Engineer: A lone tryptophan near the start of the chain, with a run of aspartates beside it: that is what stands out on this target, a DUF4259 domain-containing protein from Thermomonosporaceae. The binder is a small protein that meets it with two helices.

Target sequence: MGTWGKGPFDDDTAMDFFDALSDCDGDARAERLRAAVLRVSRAPGSVNYSEGVEAVAAASLLAGMTPPSTNVEWVASLPTDLMAELADDAVVAVERAHSHASDLHKLRSEACGYDQVWEALAPVLRALRAAGEPKQDGLF

Starting binder sequence: SEEEELEIQLEFIEKALDILEKISKIIRKKLKEVRKKGGGDEAEEAALKAERTQVDQAKERLIAKYNSLEKKLKELKEENQ

Predicted complex (target, then binder):
Amino acid sequence: MGTWGKGPFDDDTAMDFFDALSDCDGDARAERLRAAVLRVSRAPGSVNYSEGVEAVAAASLLAGMTPPSTNVEWVASLPTDLMAELADDAVVAVERAHSHASDLHKLRSEACGYDQVWEALAPVLRALRAAGEPKQDGLF
Amino acid sequence: SEEEELEIQLEFIEKALDILEKISKIIRKKLKEVRKKGGGDEAEEAALKAERTQVDQAKERLIAKYNSLEKKLKELKEENQ
């Protein structure tokens, strides 16, 4: 295997999205994250490459994953209610970005080593699915 | 030999990916500069994003080819032992 990973931030589209978020204030950042997720989770049809990449990056950031070798405190400071608000849509967006309706999936599904994409996303999906579970403790 | 041919192809793909990575860094730097101008040139930003996407997709295809050939080379070396 070469040195090229398949993580959520191993694509320059994803890193450009991250750079733009880092240049925003907190309200604009939250809106961009929301837009990136919902654009894919609620797409009426196909998902283009950039939309898929950005949605996966947004979902990863909501779950607390950051690009390697970055030191940005705003990811840890994202409101926990934003993650809870978007958790279900973020899971759907990641799934749609890896469905046959997605240009990203079409490109990647031809690749040997596609399992590495899912290995990188497993902790993201676990965190998002946990955040999306209804609260049932203490109230029956 | 088939092994030597695969090794040459892998080396070629590595060099192509190195070139694309340099292009990607240039495009990303230009996008940062366009954004810092306060959103002045939307046409330039759109053109740069299109180029970024084309380069990203080209890198994805070359990485897929690399991984496929690397697997084939490993299998050939195991068969020849």

Analyst: The tryptophan is Trp4, and the aspartates include Asp11, Asp12, Asp16, Asp19 and Asp23. Every gain or loss in binding here is a prediction, not a measurement, and the structures are modelled too. The starting design is the first parent.

Engineer: The first candidate carries R28E and L31M on helix 1, with D56P and A64L on helix 2. How do they change affinity for the target?

Analyst: Probably they lower it, and by a lot, so the parent stays. In the parent, the binder's Arg28 packs on Met15 and pairs with Asp19, Leu31 rests on Asp16, Asp56 hydrogen-bonds Thr13, and Ala64 touches Ala111. The model settles on no reliable pose for the candidate. One likely reason is that Glu28 would turn a negative charge toward Asp19, though the four mutations can't be separated.

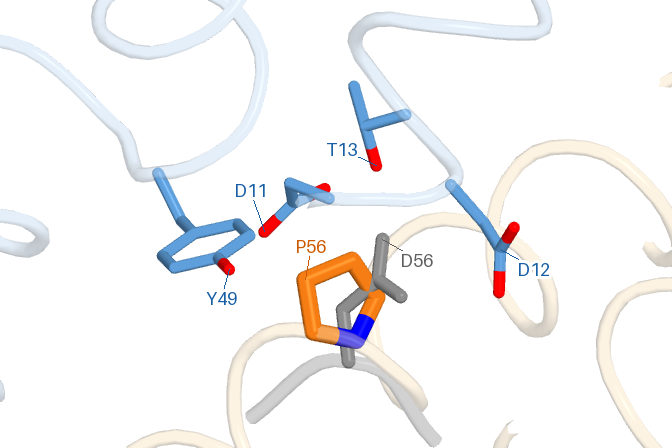
The binder's D56P laid onto the earlier design's pose, near target residues Asp11, Asp12, Thr13 and Tyr49, with the old side chain gray, the new one orange and the target blue. Only one of the repeated predictions is pictured each time, with dashes for its possible hydrogen bonds; only those that persist from model to model count as bonds in the text.

Engineer: I'm planning to introduce R28Q, D56L and E60D into the same parent. What happens to binding?

Analyst: Binding decreases sharply, by prediction, and the parent stays. Asp56 sits close to Asp11 and Asp12, which looks unfavorable, yet it also hydrogen-bonds Thr13 and packs on Tyr49. Leucine can't make those hydrogen bonds, which may be part of the trouble. Glu60 pairs with Lys6 and Arg108, and Asp60 would keep the charge on a shorter arm. Again the pose is unreliable, so the blame is shared.

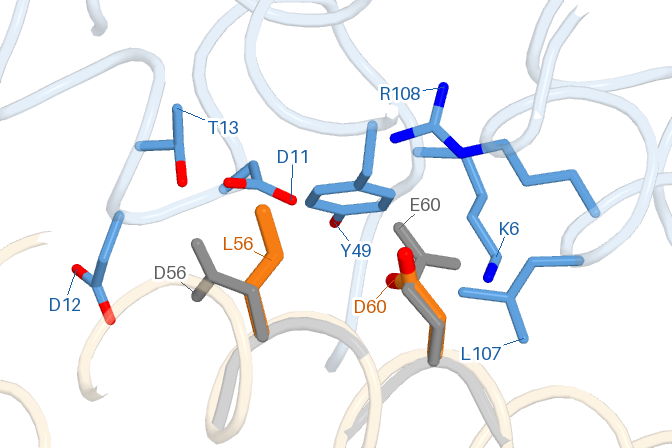
The binder's E60D and D56L laid onto the earlier design's pose, near target residues Lys6, Asp11, Asp12, Thr13, Tyr49, Leu107 and Arg108.

Engineer: Hey, L17Y, R28Y, R52Q and I63Q: good idea or bad idea for binding?

Analyst: Bad idea; predicted binding drops far, and the parent stays. Leu17 and Ile63 both pack on Trp4, one from each helix. Arg52 packs on Asp12 and Thr13 and pairs with Asp16. No dependable pose shows what replaces these contacts. Putting a polar glutamine where Ile63 meets the tryptophan is a plausible cost, but only one of several.

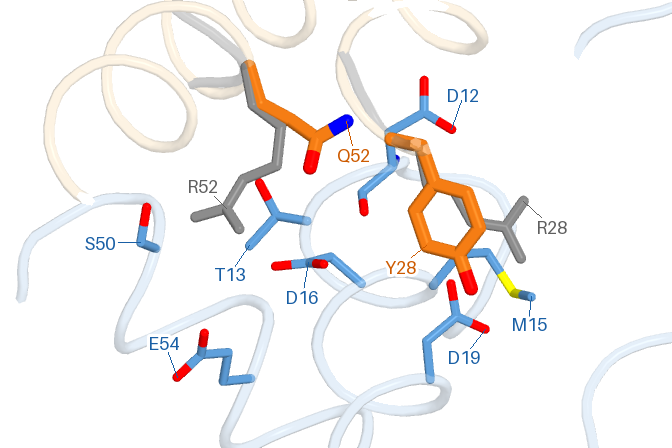
The binder's R52Q and R28Y laid onto the earlier design's pose, near target residues Asp12, Thr13, Met15, Asp16, Asp19, Ser50 and Glu54.

Engineer: Is the L17P, R52K, A64M, S68K variant a weaker or stronger partner for the target?

Analyst: Much weaker, it appears from the predictions, so the parent stays. Lys52 keeps the positive charge that Arg52 offers Asp16, so loss of charge there can't be the explanation. Proline fits poorly inside a helix, which makes L17P a reasonable suspect. Ala64 touches Ala111, while Ser68 has no steady contact to lose. The candidate's own pose is too uncertain to settle it.

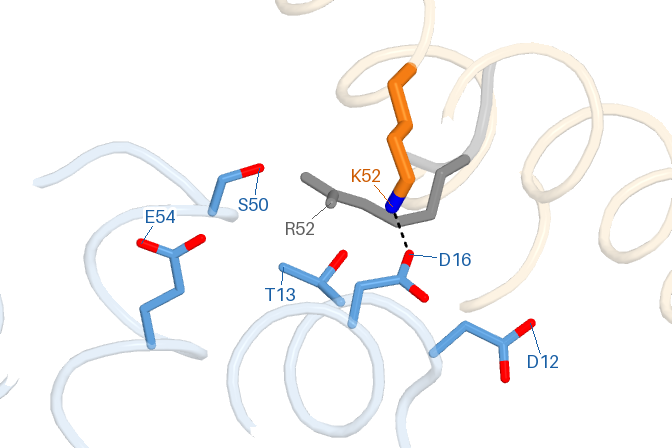
The binder's R52K near target residues Asp12, Thr13, Asp16, Ser50 and Glu54.

Engineer: Choose one label for R28N, R35H, R52S and N67F together: beneficial, detrimental, or neutral.

Analyst: Detrimental, strongly so by prediction; the parent stays. Arg28 pairs with Asp19, while Arg35 pairs with Asp16 and packs on Ala20. Asn67 only grazes Met1, Gly2 and Cys112. Asparagine at 28 is short and uncharged, so it probably can't replace the pairing with Asp19. With three arginines changed at once and no trustworthy pose, their shares remain unknown.

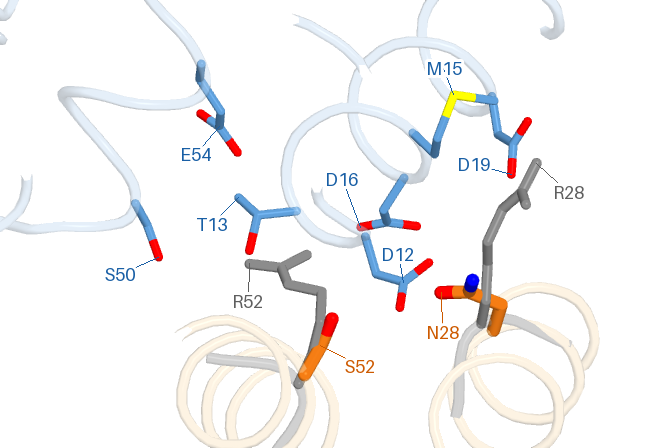
The binder's R52S and R28N laid onto the earlier design's pose, near target residues Asp12, Thr13, Met15, Asp16, Asp19, Ser50 and Glu54.

Engineer: Is binding to the target diminished in the R61F, N67V, E70Y variant? All three sit on helix 2.

Analyst: Yes, diminished by prediction, though less drastically than in the earlier candidates. The parent stays. Arg61 brushes Leu107, Asn67 makes only light contact near Met1, and Glu70 hydrogen-bonds the backbone of Met1. Those are modest contacts, and the new pose is unclear, so they don't really explain the loss.

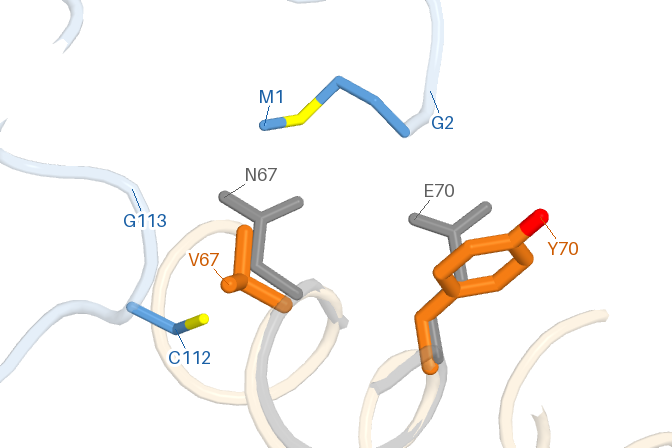
The binder's N67V and E70Y laid onto the earlier design's pose, near target residues Met1, Gly2, Cys112 and Gly113.

Engineer: How does R28Y, paired only with S68G, change affinity for the target?

Analyst: Probably lowers it, by a large margin, and the parent stays. Ser68 has no steady target contact, so suspicion falls on position 28, although glycine could still loosen the helix. Tyrosine lacks the positive charge that lets Arg28 pair with Asp19, which is the likeliest reason. The modelled pose isn't firm enough to show where the ring goes.

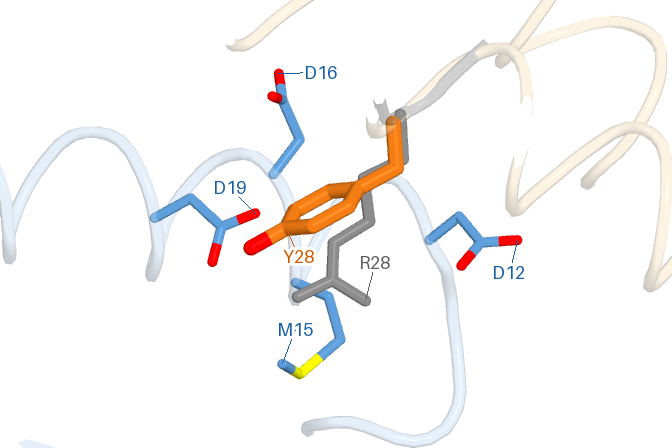
The binder's R28Y laid onto the earlier design's pose, near target residues Asp12, Met15, Asp16 and Asp19.

Engineer: I'm planning to introduce L17Y and R35W on helix 1. What happens to binding?

Analyst: Binding decreases greatly in the predictions, so the parent stays. Arg35 pairs with Asp16 and packs on Ala20. Tryptophan is bulky and uncharged, so it probably can't stand in for that pairing. L17Y also changes the side chain facing Trp4, and without a clear pose the two effects can't be told apart.

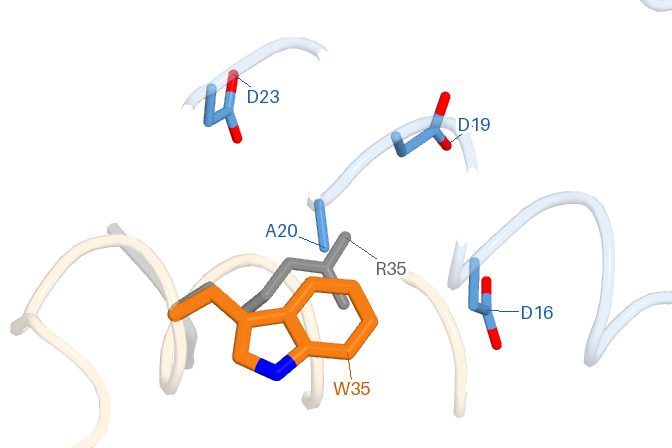
The binder's R35W near target residues Asp16, Asp19, Ala20 and Asp23.

Engineer: Hey, T53L and Q57M, neighbors on helix 2: good idea or bad idea for binding?

Analyst: Good idea; predicted affinity rises, and this candidate becomes the parent. Thr53 hydrogen-bonds Ser50, whereas Leu53 packs on Tyr49. Gln57 packs on Tyr49 and Leu107, but Met57 only skims Tyr49. Elsewhere, Arg52 gains a salt bridge with Asp12, while Arg35 loses its bridge to Asp16. A greasy side chain against Tyr49's ring may be what helps, though the pair wasn't split.

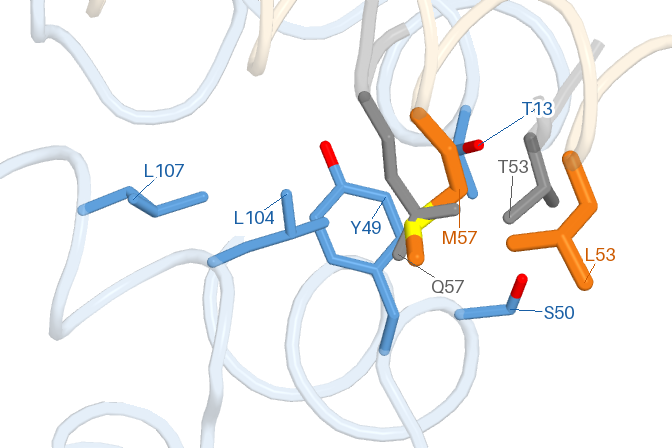
The binder's T53L and Q57M near target residues Thr13, Tyr49, Ser50, Leu104 and Leu107.

Engineer: On that new parent, is the L17V, R52T, I63M, E70L variant a weaker or stronger partner for the target?

Analyst: Far weaker, it appears from the predictions; the parent stays. Arg52 now pairs with both Asp12 and Asp16. Threonine is short and uncharged, so it probably replaces neither the pairing nor the packing. Val17 and Met63 remain greasy opposite Trp4, and Glu70 no longer has a steady contact. With no reliable pose, the fault can't be pinned on one mutation.

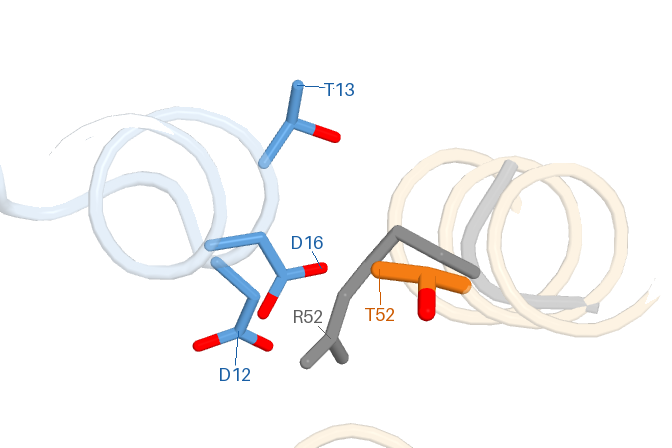
The binder's R52T laid onto the earlier design's pose, near target residues Asp12, Thr13 and Asp16.

Engineer: Choose one label for L31R, K36R, E60L and E70D together: beneficial, detrimental, or neutral.

Analyst: Beneficial, by prediction, and it becomes the parent. Leu31 packs on Asp16; Arg31 does too and adds a salt bridge. Lys36 has no steady contact, whereas Arg36 packs on and pairs with Asp23. Glu60 gives up its bridge to Arg108, and Leu60 packs on Tyr49, Leu107 and Arg108 instead. Position 70 touches nothing steadily either way. More positive charge facing the aspartates probably helps, but the mutations share the credit.

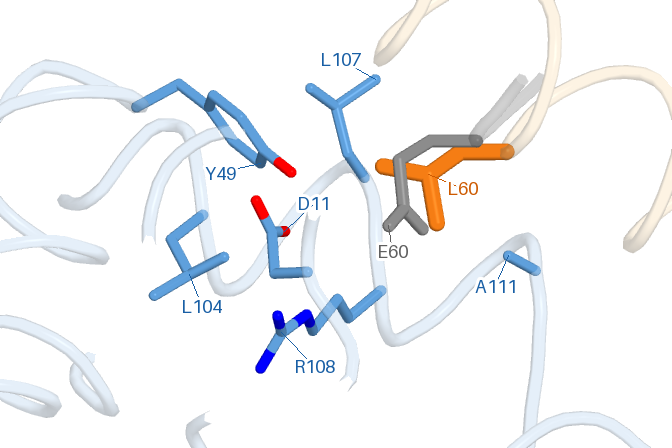
The binder's E60L near target residues Asp11, Tyr49, Leu104, Leu107, Arg108 and Ala111.

Engineer: Is binding to the target diminished in the L17A, K59P, I63V variant of this parent?

Analyst: Yes, greatly diminished by prediction; the parent stays. Lys59 loses its salt bridge with Asp12, and Pro59 packs on Trp4 instead. Ala17 reaches Met1, and Val63 keeps Ile63's contacts with Trp4 and Ala111 while adding Met1. The contacts alone don't look poor enough to explain so large a drop. A proline in the middle of helix 2 may be disrupting the binder itself.

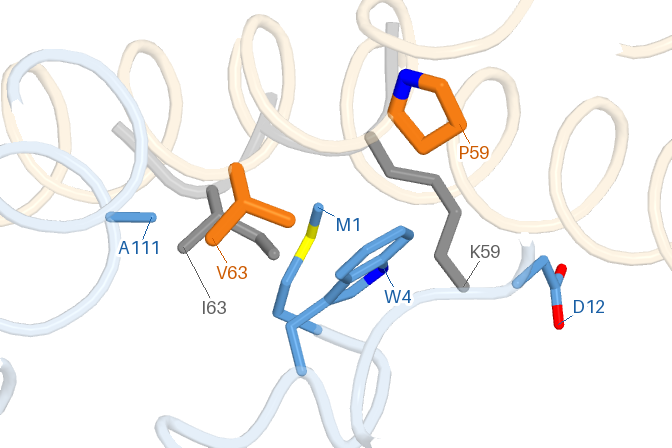
The binder's I63V and K59P near target residues Met1, Trp4, Asp12 and Ala111.

Engineer: How do V34L, R52L and L53I change affinity for the target?

Analyst: Probably they raise it, so this candidate becomes the parent. Arg52 gives up salt bridges with Asp12 and Asp16, but Leu52 still packs on both. Ile53 packs on Tyr49 and Ser50, which Leu53 only brushes. Meanwhile Arg28 gains a salt bridge with Asp12, which may offset the charge lost at 52. Position 34 has no steady contact before or after, and the three mutations weren't tested apart.

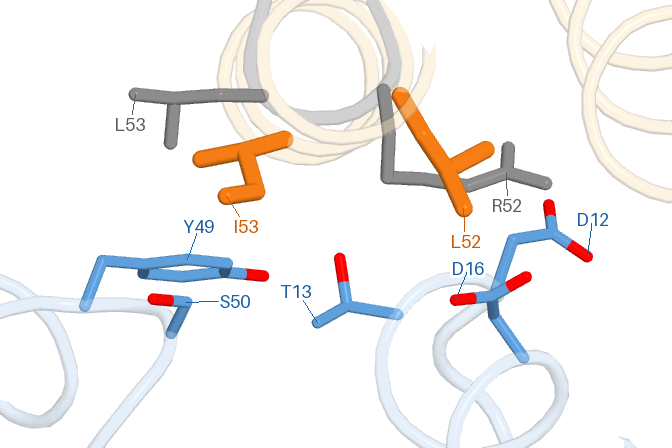
The binder's R52L and L53I near target residues Asp12, Thr13, Asp16, Tyr49 and Ser50.

Engineer: I'm planning to introduce K59N, L60I, R61I and A64G into this parent. What happens to binding?

Analyst: Binding decreases heavily, by prediction, and the parent stays. Asn59 merely grazes Asp12, where Lys59 forms a salt bridge. Ile60 keeps Leu107 and Arg108 but loses Tyr49 and Ala111. Ile61 drops Leu107, and Gly64 loses Glu110 and most of its touch on Ala111. Arg28 also loses its bridge to Asp12. The likely reason is contact surface given up at several places together.

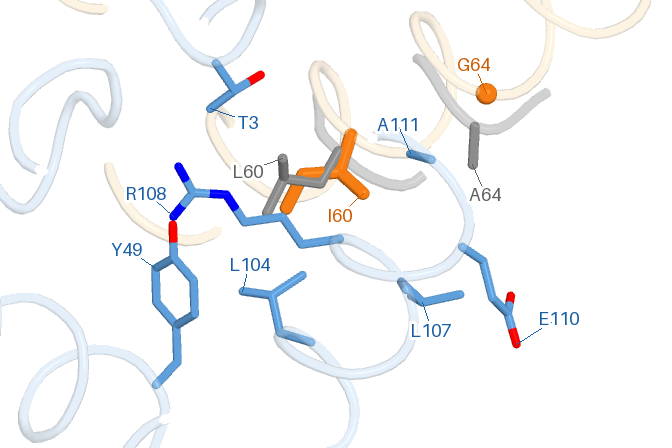
The binder's L60I and A64G near target residues Thr3, Tyr49, Leu104, Leu107, Arg108, Glu110 and Ala111.

Engineer: Hey, R36H, D56L, L60S and I63K: good idea or bad idea for binding?

Analyst: Bad idea; predicted binding falls a long way, and the parent stays. Arg36 pairs with Asp23, Asp56 hydrogen-bonds Thr13 and the backbone of Asp12, Leu60 covers Tyr49 and Leu107, and Ile63 packs on Trp4 and Ala111. Small, polar Ser60 probably can't cover that greasy patch. No convincing pose emerges, so the other three may matter as much.

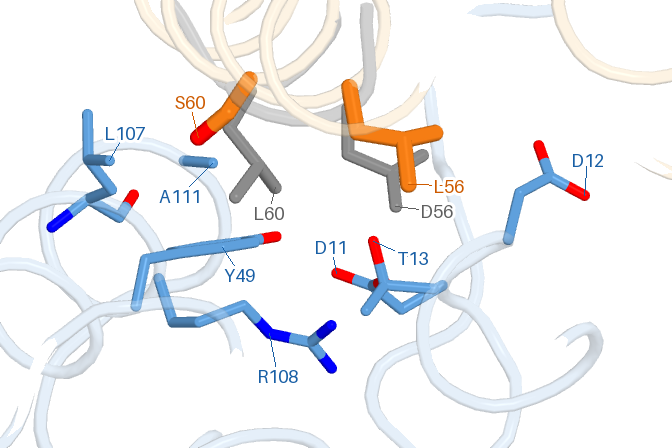
The binder's D56L and L60S laid onto the earlier design's pose, near target residues Asp11, Asp12, Thr13, Tyr49, Leu107, Arg108 and Ala111.

Engineer: Is the R35M, D56H, A64V variant a weaker or stronger partner for the target?

Analyst: Much weaker, it appears from the predictions; the parent stays. Arg35 pairs with Asp16 and Asp23, but Met35 keeps only its packing on Ala20. His56 hydrogen-bonds Asp11 and Asp12 yet loses Thr13 and Tyr49. Val64 holds the same contacts as Ala64. Losing the positive charge at 35 is a likely cost, alongside the change at 56.

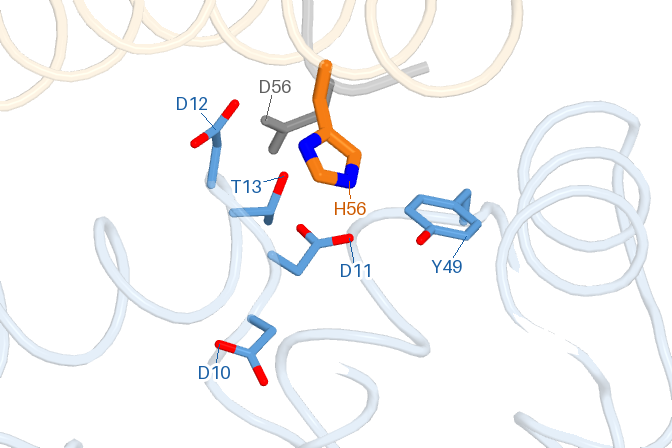
The binder's D56H near target residues Asp10, Asp11, Asp12, Thr13 and Tyr49.

Engineer: Choose one label for E14M with S24A, both on helix 1: beneficial, detrimental, or neutral.

Analyst: Neutral, by prediction, so the parent stays. Glu14 packs on Met1, while Met14 packs on Trp4. Ala24 still packs on Asp12 but can't make Ser24's hydrogen bond to it. One contact is traded and another trimmed, which may roughly cancel.

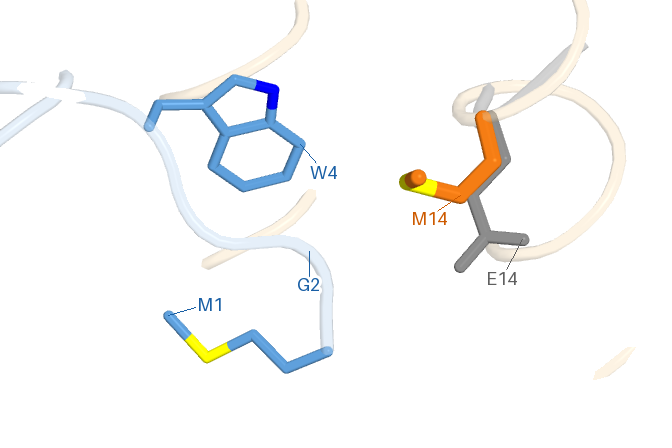
The binder's E14M near target residues Met1, Gly2 and Trp4.

Engineer: Is binding to the target diminished in the K49H, M57I variant?

Analyst: No, it is predicted to be essentially undiminished, but there is no gain to carry forward, so the parent stays. Lys49 forms a salt bridge with Glu54, and His49 makes a hydrogen bond to it instead. Ile57 packs on Tyr49 and Leu107 just as Met57 does. Similar contacts probably explain the similar result.

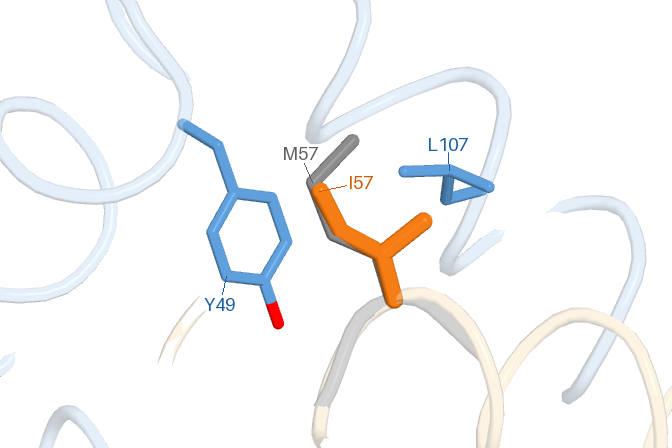
The binder's M57I near target residues Tyr49 and Leu107.

Engineer: Which design finishes on top?

Analyst: The one that brought in V34L, R52L and L53I, on top of the two earlier improvements. Its predicted binding is far better than the starting design's, and its modelled interface is confident.

Best binder sequence: SEEEELEIQLEFIEKALDILEKISKIIRKKRKELRRKGGGDEAEEAALKAELIQVDMAKLRLIAKYNSLDKKLKELKEENQ

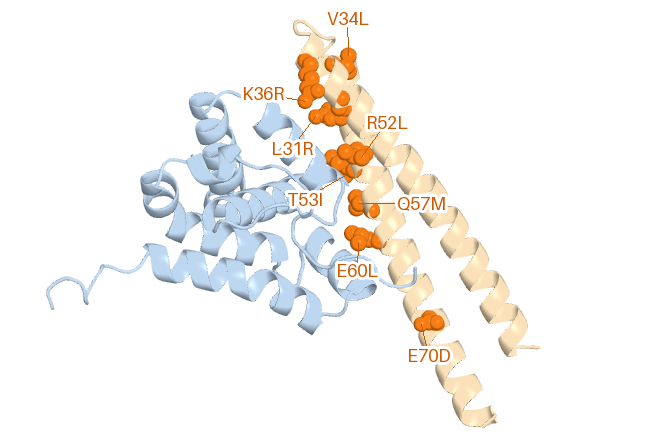
The whole final complex, with the target pale blue, the binder pale orange and the side chains that differ from the start shown as orange spheres.

Engineer: So what does this target want from a binder?

Analyst: The predictions favor positive charge along helix 1, facing the aspartates. Arg28 serves Asp12 and Asp19, Arg31 serves Asp16, Arg35 serves Asp16 and Asp23, and Arg36 serves Asp23. Every replacement tried at 28 or 35 came with a large loss, though always in company; R28Y beside S68G is the closest to a clean test.

On helix 2, they favor greasy side chains at 53, 57 and 60, over Tyr49 and Leu107. Position 57 accepts methionine or isoleucine about equally, at least alongside K49H. Position 52 is subtler: leucine came with a gain, while glutamine, lysine, serine and threonine came with losses, all in mixed sets. Leu17 and Ile63 near Trp4, and small Ala64 by Ala111, are also best left alone on this evidence.

Engineer: And what should be avoided?

Analyst: Don't remove Asp56 just because it sits among aspartates. Its hydrogen bonds to Thr13 may repay that, and proline, leucine and histidine there all appeared in much weaker candidates. Keep Lys59 for Asp12, and keep proline out of the helices, since each candidate containing one fell far. Positions 14, 24 and 49 look more forgiving. Because most mutations were tested in groups, these are leanings, and whether any of these designs truly binds remains unknown.